Interviewer: The target is a DUF4258 domain-containing protein from Clostridia, with this sequence: MNDFDIKMIKKLILKGQWLLSEHALDKLLERNLRIVDVLTSILNGEILEDYPDDPRGHSCLILGKKDNKYIHTVCGFQNKSLVIITSYIPELPKWIDERTRGGKYHE

The starting binder is a nanobody, numbered sequentially along its chain: EVQLVESGGGLVQPGRSLTLSCAASGFTISTFFLGWYRQAPGKQRELVAAIFQNPTPMADSVKGRFTISRDNAKNSIYLQMNSLRPEDTALYYCAAENVTILEGYWGQGTQVTVSS

The two are predicted to dock like this:
């Protein structure tokens, strides 16, 4: 897949054709995020950023929402399955709001 | 009918152990996201330990003291709690999350109280 397509990503989620890495699972626990909330947020989400040069392979950032909370999820592909790499609630200082990076506030 | 029933809670002294059990009925646990959560008074419910496929991550506050496990033949989930501390006092919930239909199920909770 040369470019991520949000419709294809949602289809993979609905088909159960996705993986959650051990790193992502640890981050869900650390951040007190439920897997079903992450999946729901992807299903109502949109691709916010594209990362074609990610050292882990081509990935993208999905912006979605659950229970009035915005959730960011970084996804990639492996062996025709979607890979959930990490997920978090966007916060200062890295994110000014759910769509806007905070830049270099701490530099 | 989907049910999760927790048991094994109680009042214990600091440093003692408890085993919490969660019996599931109406579904097979082997494909679900499984977790133990706890909620202390005035605090947010927090995930303590989880099983999804093979990894069994633990919260930093309980690493080395708690162990999560499952027995697929008994359709049950367990939390072994060793070296209990007063700050472990909480209502402990078993949860199972169906990642295909995006629905989660909770038990009623079992109270664990650690006090002298």
């Amino acid at each position: 897949m040369n470019d991520f397509d949000i419709k294809m990503i949602k289809k993979l989620i609905l088909k159960g054709q996705w993986l959650l890495s051990e790193h992502a699972l640890d981050k869900l626990l650390e951040r007190n995020l439920r897997i079903v909330d992450v999946l729901t947020s992807i299903l109502n989400g949109e691709i916010l950023e594209d990362y074609p040069d990610d050292p882990r392979g081509h990935s993208c950032l999905i912006l979605g929402k659950k229970d009035n909370k915005y959730i960011h999820t970084v996804c990639g592909f492996q062996n025709k399955s979607l890979v959930i790499i990490t997920s978090y609630i966007p916060e200062l200082p890295k994110w000014i709001d759910e769509r806007t990076r905070g830049g270099k506030y701490h530099e | 009918e989907v049910q999760l029933v927790e048991s094994g809670g109680g009042l214990v002294q600091p440093g003692r152990s408890l085993t919490l059990s969660c019996a599931a009925s109406g579904f097979t646990i082997s494909t679900f996201f499984l977790g133990w959560y706890r909620q202390a008074p005035g605090k947010q419910r927090e995930l303590v330990a989880a099983i999804f496929q093979n990894p069994t991550p633990m919260a930093d506050s309980v690493k080395g003291r708690f162990t999560i496990s499952r027995d697929n033949a008994k359709n049950s989930i367990y939390l072994q709690m060793n070296s209990l501390r007063p700050e472990d006092t909480a209502l402990y919930y078993c949860a199972a999350e169906n990642v295909t239909i995006l629905e989660g199920y909770w038990g009623q909770g079992t109270q664990v109280t650690v006090s002298s």

Designer: However plausible they seem, the structures and binding effects here are all computed, not measured.

Interviewer: True or false: with V to I at position 99, the binder no longer binds as well as the starting design.

Designer: True, it is predicted to bind less well. V99, in CDR3, nestles against the target's W18, I35 and L39. Isoleucine is just as greasy but a carbon larger, and the mutant cannot be placed reliably on the target, which suggests there is little spare room. The start remains the working design.

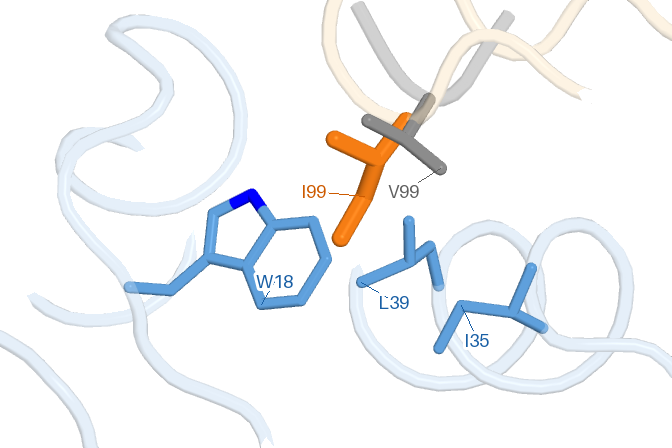
V to I at position 99, overlaid on the earlier pose, with the old side chain gray, the new one orange and target residues W18, I35 and L39 blue. Only one of the repeated predictions is pictured each time, with dashes for its possible hydrogen bonds; the discussion ignores those that don't recur across predictions.

Interviewer: How does F to V at position 33, together with V to T at position 99, change affinity?

Designer: It probably lowers it, going by the prediction, so neither is kept. F33, in CDR1, rests on the target's L25 and I35. Valine shortens that reach, while threonine brings a hydroxyl into the hydrophobic patch around position 99. No dependable complex emerges, and this mutant cannot separate the two effects.

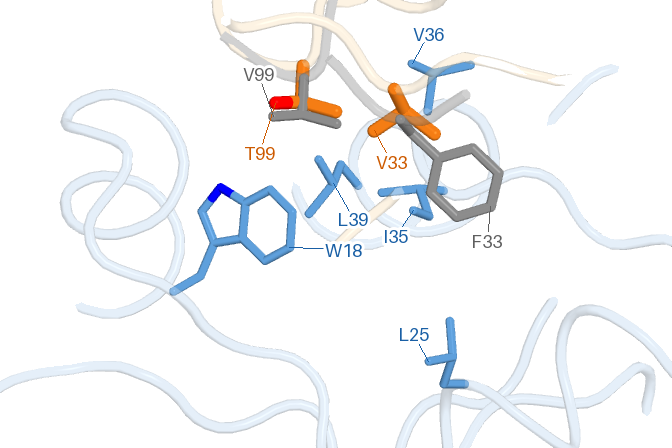
F to V at position 33 and V to T at position 99, with target residues W18, L25, I35, V36 and L39.

Interviewer: After N to W at position 98, does the binder hold the target more or less avidly?

Designer: Less avidly, the prediction suggests. N98, in CDR3, only grazes the target's V36, and with tryptophan the binding arrangement becomes uncertain. The big ring may disturb the loop that positions the binder's E97 and V99. Asparagine stays.

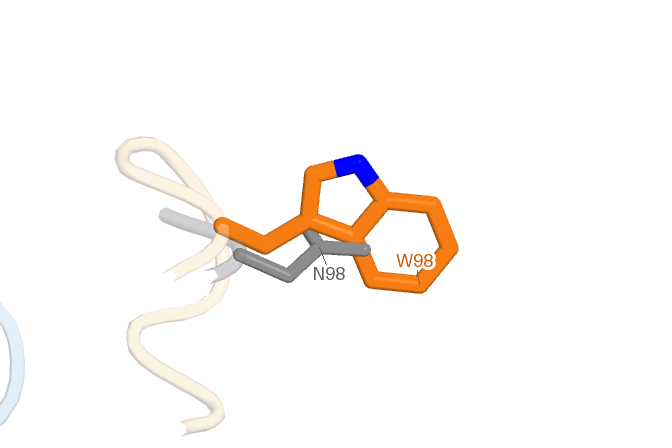
N to W at position 98, overlaid on the earlier pose, with no target residue near enough to draw.

Interviewer: Would E to L at position 103 be a gain or a loss for binding?

Designer: A predicted loss, so glutamate stays. E103, in CDR3, makes only slight contact with the target's V36, and the leucine mutant has no trustworthy placement. The contacts don't explain this result.

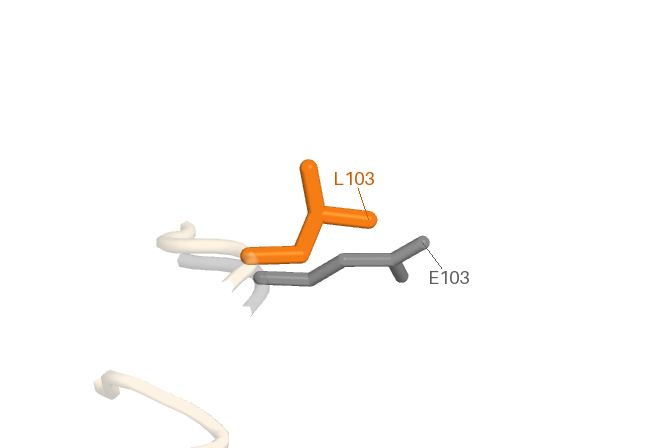
E to L at position 103, with no target residue near enough to draw.

Interviewer: Frankly, is L to H at position 102 bad news for binding?

Designer: Yes, predicted binding suffers. L102, in CDR3, lies against L39 and T40 on a target helix. Histidine is more polar and probably covers that surface less comfortably, though the mutant's modelled position is too doubtful to tell. Leucine is retained.

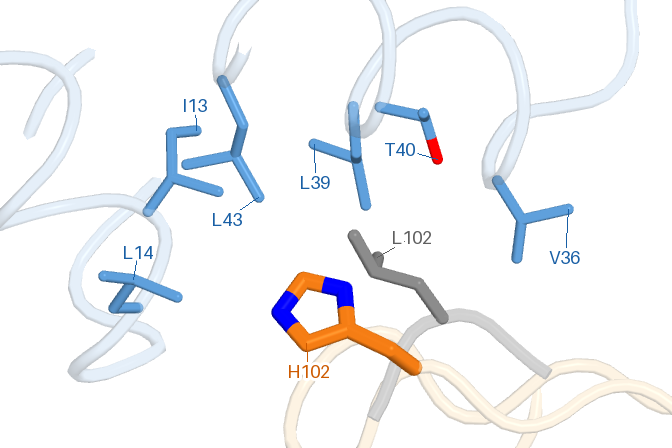
L to H at position 102, overlaid on the earlier pose, with target residues including V36, L39 and T40.

Interviewer: True or false: with F to V at position 33 alone, the binder falls behind the working design.

Designer: True, it is expected to bind less well. The phenylalanine ring bridges the target's L25 and I35, and without it no convincing complex forms. Valine is hydrophobic too, but presumably too short to span that gap, so F33 stays.

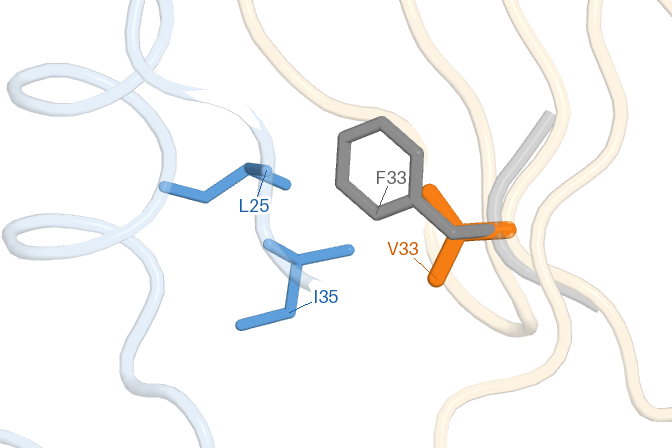
F to V at position 33, overlaid on the earlier pose, with target residues L25 and I35.

Interviewer: What does V to Y at position 99 do to affinity?

Designer: It probably lowers it, as modelled. Valine's packing with the target's W18, I35 and L39 gives way to an uncertain arrangement. As with isoleucine, the likely trouble is too much bulk for a small site. Valine remains.

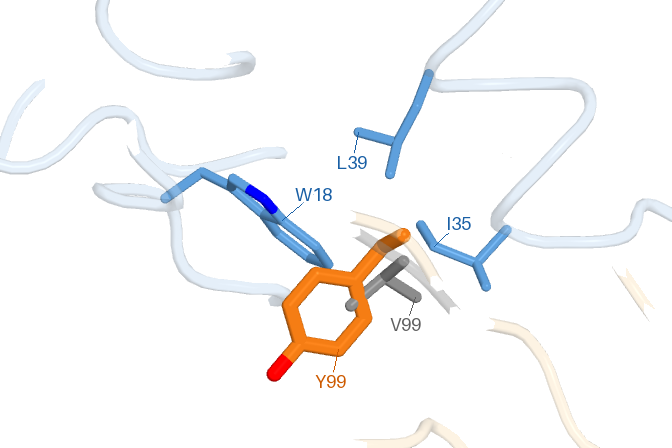
V to Y at position 99, with target residues W18, I35 and L39.

Interviewer: After N to M at position 98, is binding more or less avid?

Designer: Less avid, it seems from the prediction. Asparagine has just a glancing contact with the target's V36 to lose, yet the mutant finds no clear seat. Both a flexible chain and a rigid ring fare worse here, so N98, which stays, may help shape CDR3.

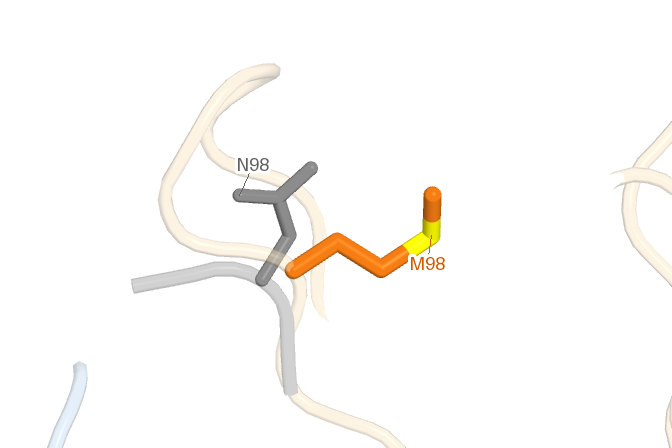
N to M at position 98, overlaid on the earlier pose, with no target residue near enough to draw.

Interviewer: Is E to W at position 97 a gain or a loss?

Designer: A loss in computed binding. E97, in CDR3, forms a salt bridge with the target's R34, packs against I35 and V36, and hydrogen-bonds to the V36 backbone. Tryptophan has neither the charge nor the acceptor oxygens, which may be why the mutant lacks a reliable fit. Glutamate is kept.

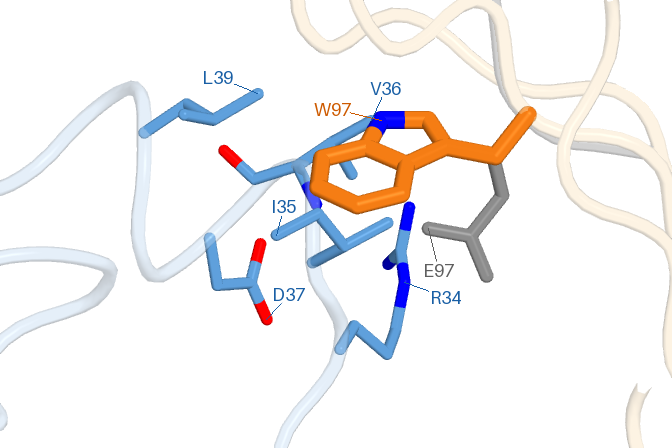
E to W at position 97, overlaid on the earlier pose, with target residues including R34, I35 and V36.

Interviewer: Plainly, is M to Y at position 58, along with G to V at position 104, bad news?

Designer: No, good news: predicted binding rises sharply, and both enter the working design. In CDR3, G104 only brushes the target's R34, whereas valine packs against its V36. The binder's E97 loses the salt bridge to R34 but gains a hydrogen bond to the target's I35 backbone. Position 58, in CDR2, hardly reaches the target's L29 with either residue. The new hydrophobic contact is a plausible contributor, but the replacements come together, so the credit is shared.

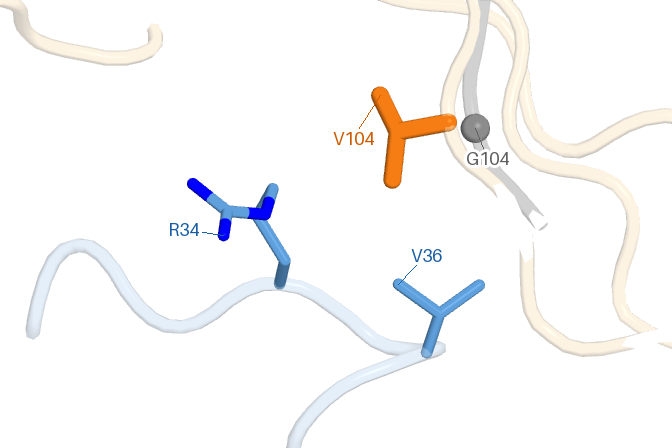
G to V at position 104, with target residues R34 and V36.

Interviewer: True or false: with V to N at position 104, the binder no longer matches this new working design.

Designer: True, its predicted binding is far weaker. Valine sits against the target's V36, while asparagine, similar in size but polar, leaves the whole placement in doubt. Since the binder's Y58 is still present, this points to a nonpolar side chain at 104 mattering in its own right. Valine stays.

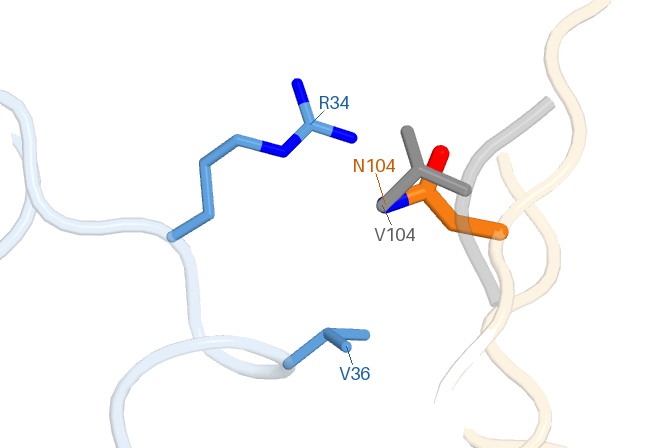
V to N at position 104, with target residues R34 and V36.

Interviewer: How does V to I at position 99 change affinity in this background?

Designer: It probably lowers it again, by the prediction, and is dropped. This time the contacts can be read: isoleucine keeps the target's W18 and L39 but loses I35. The larger side chain apparently cannot settle where valine does, so extra carbon need not mean extra packing.

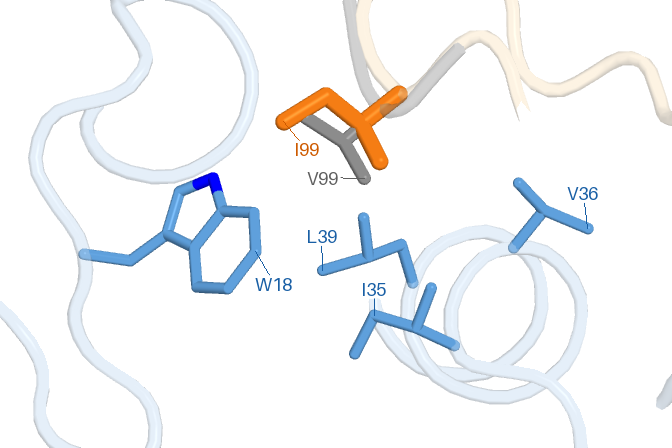
V to I at position 99, with target residues W18, I35, V36 and L39.

Interviewer: After V to L at position 104, does the binder hold on more or less avidly?

Designer: Far less avidly, as computed. Leucine leans on the target's R34 instead of V36, and the binder's E97 loses its own packing against R34. Being hydrophobic seems insufficient here, as the longer side chain reaches elsewhere and may unsettle a neighbour. Compact valine is retained.

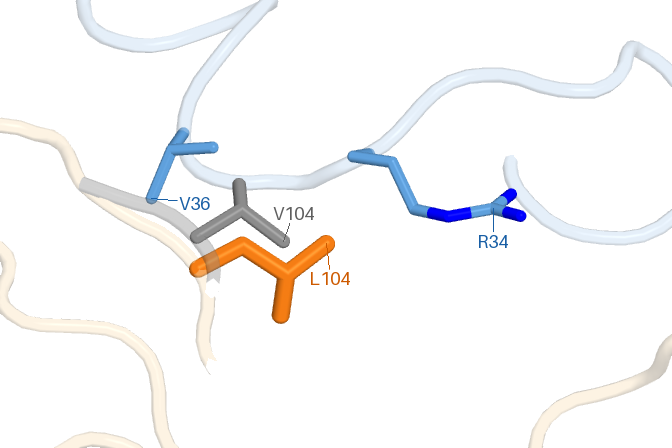
V to L at position 104, with target residues R34 and V36.

Interviewer: Would L to F at position 102 be a gain or a loss?

Designer: Neither one; predicted binding is about the same, and leucine stays. In the working design, L102 contacts the target's V36, L39 and T40. Phenylalanine keeps L39 and trades the others for I13, L14 and L43. That looks like an even exchange and, taken with histidine, suggests that hydrophobicity matters more here than exact shape.

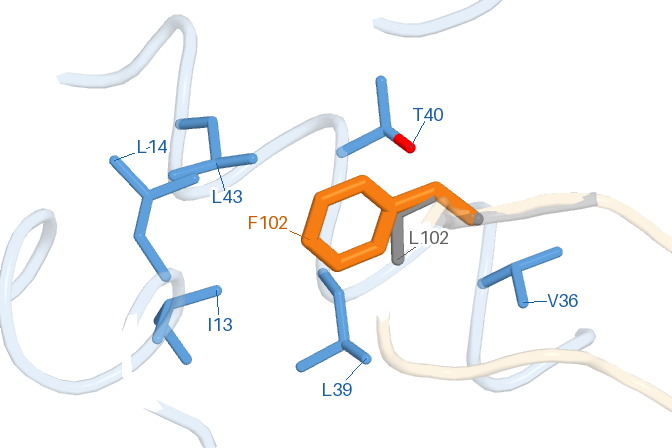
L to F at position 102, with target residues I13, L14, V36, L39, T40 and L43.

Interviewer: Honestly, is P to G at position 57 bad news for binding?

Designer: No, modelled binding improves greatly, and glycine joins the working design. P57, in CDR2, presses on the target's L25 and L29, while glycine merely skims L25, D26 and L29. Elsewhere, the binder's F33 gains the target's L28, and the binder's P55 loses the target's E22. Removing the rigid proline ring may let the binder settle differently against this helix, with F33 better seated.

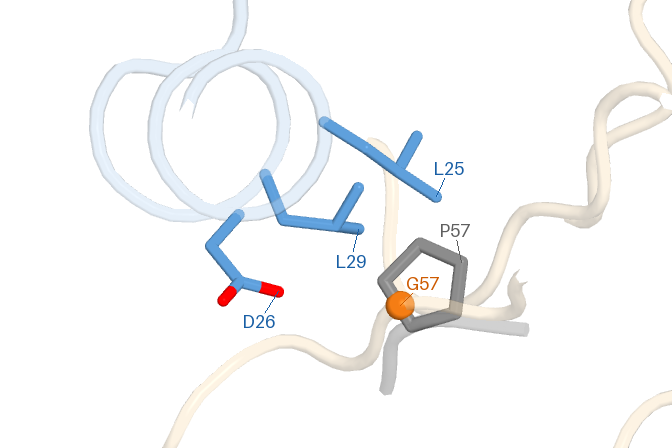
P to G at position 57, with target residues L25, D26 and L29.

Interviewer: True or false: with F to L at position 33 and G to K at position 57, the binder no longer binds as well.

Designer: True, it is predicted to bind far less well, so neither carries forward. F33 now contacts the target's L20, L25, L28 and I35, and G57 lies lightly along the helix. The mutant has no credible bound position. Leucine may underfill the ring's site, and lysine may crowd the helix, but the blame cannot be divided.

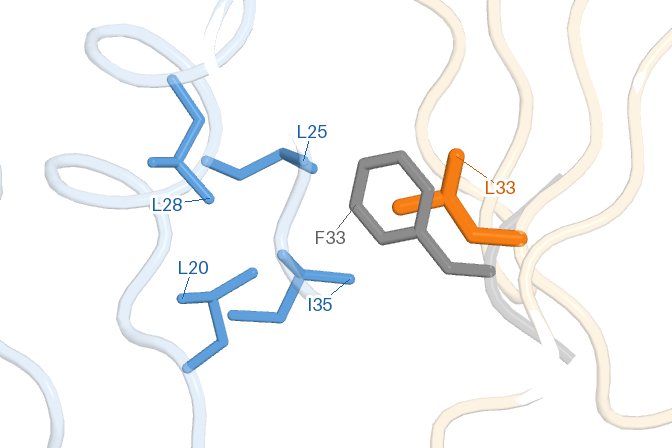
F to L at position 33, with target residues L20, L25, L28 and I35.

Interviewer: How does P to L at position 55 change affinity?

Designer: It probably raises it, according to the prediction, and leucine is kept. P55, in CDR2, rests on the target's L25, whereas leucine lies against E22, a contact lost when position 57 became glycine. Glutamate has a nonpolar stem that leucine could cover, and a less constrained backbone may also help.

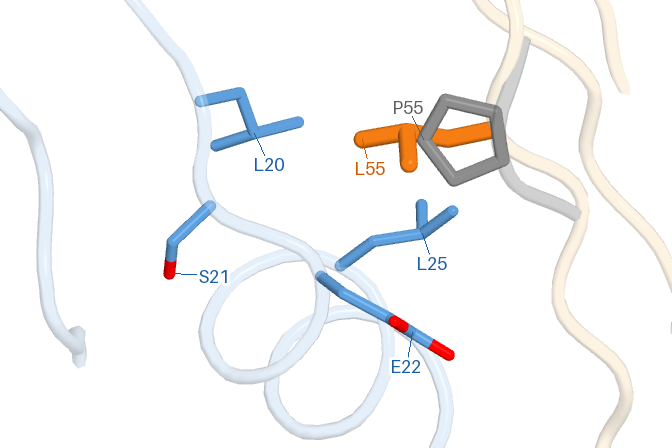
P to L at position 55, with target residues L20, S21, E22 and L25.

Interviewer: Which design comes out best overall?

Designer: The one with P to L at position 55, P to G at position 57, M to Y at position 58 and G to V at position 104. It is predicted to bind far better than the start, and its interface is modelled with confidence.

Its sequence is: EVQLVESGGGLVQPGRSLTLSCAASGFTISTFFLGWYRQAPGKQRELVAAIFQNLTGYADSVKGRFTISRDNAKNSIYLQMNSLRPEDTALYYCAAENVTILEVYWGQGTQVTVSS

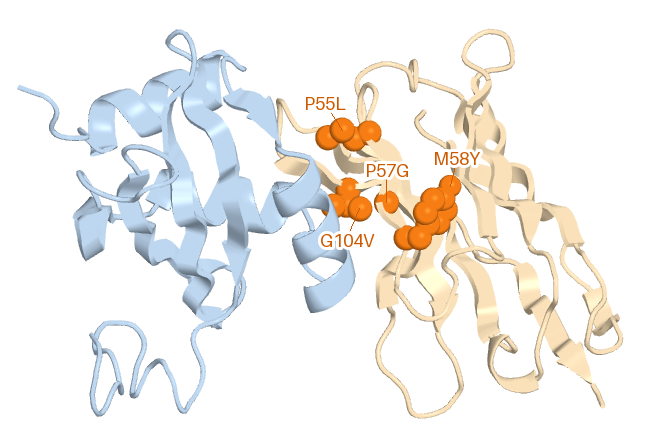
The whole final complex, with the target pale blue, the binder pale orange and side chains that differ from the start as orange spheres.

Interviewer: So what does this target want from a binder?

Designer: The predictions favor closely fitted hydrophobic side chains around a polar anchor. Aromatic rings cover part of the site, with the binder's F33 on the target's L25, L28 and I35, and the binder's F52 on the target's strand residues W18 and L20. The anchor is the binder's E97, hydrogen-bonded to the target backbone at I35 and V36.

In CDR3, they favor valine at 99, against the target's W18, I35 and L39, and at 104, against its V36, while 102 accepts leucine or phenylalanine. In CDR2, they prefer leucine at 55 and glycine at 57 to proline; Y58 is never assessed alone. The framework contributes too, though no mutant probes it: Y37 and W106 meet the target's R34, R45 and L47 make backbone hydrogen bonds to its N32, and L47 rests on its L29.

The predictions argue against shrinking F33 to valine, enlarging either of those CDR3 valines, putting polar side chains at 102 or 104, or trading E97 for a bulky ring. They also disfavor the hydrophobic replacements tried at N98 and E103, so a binder residue that scarcely meets the target is not necessarily free to change.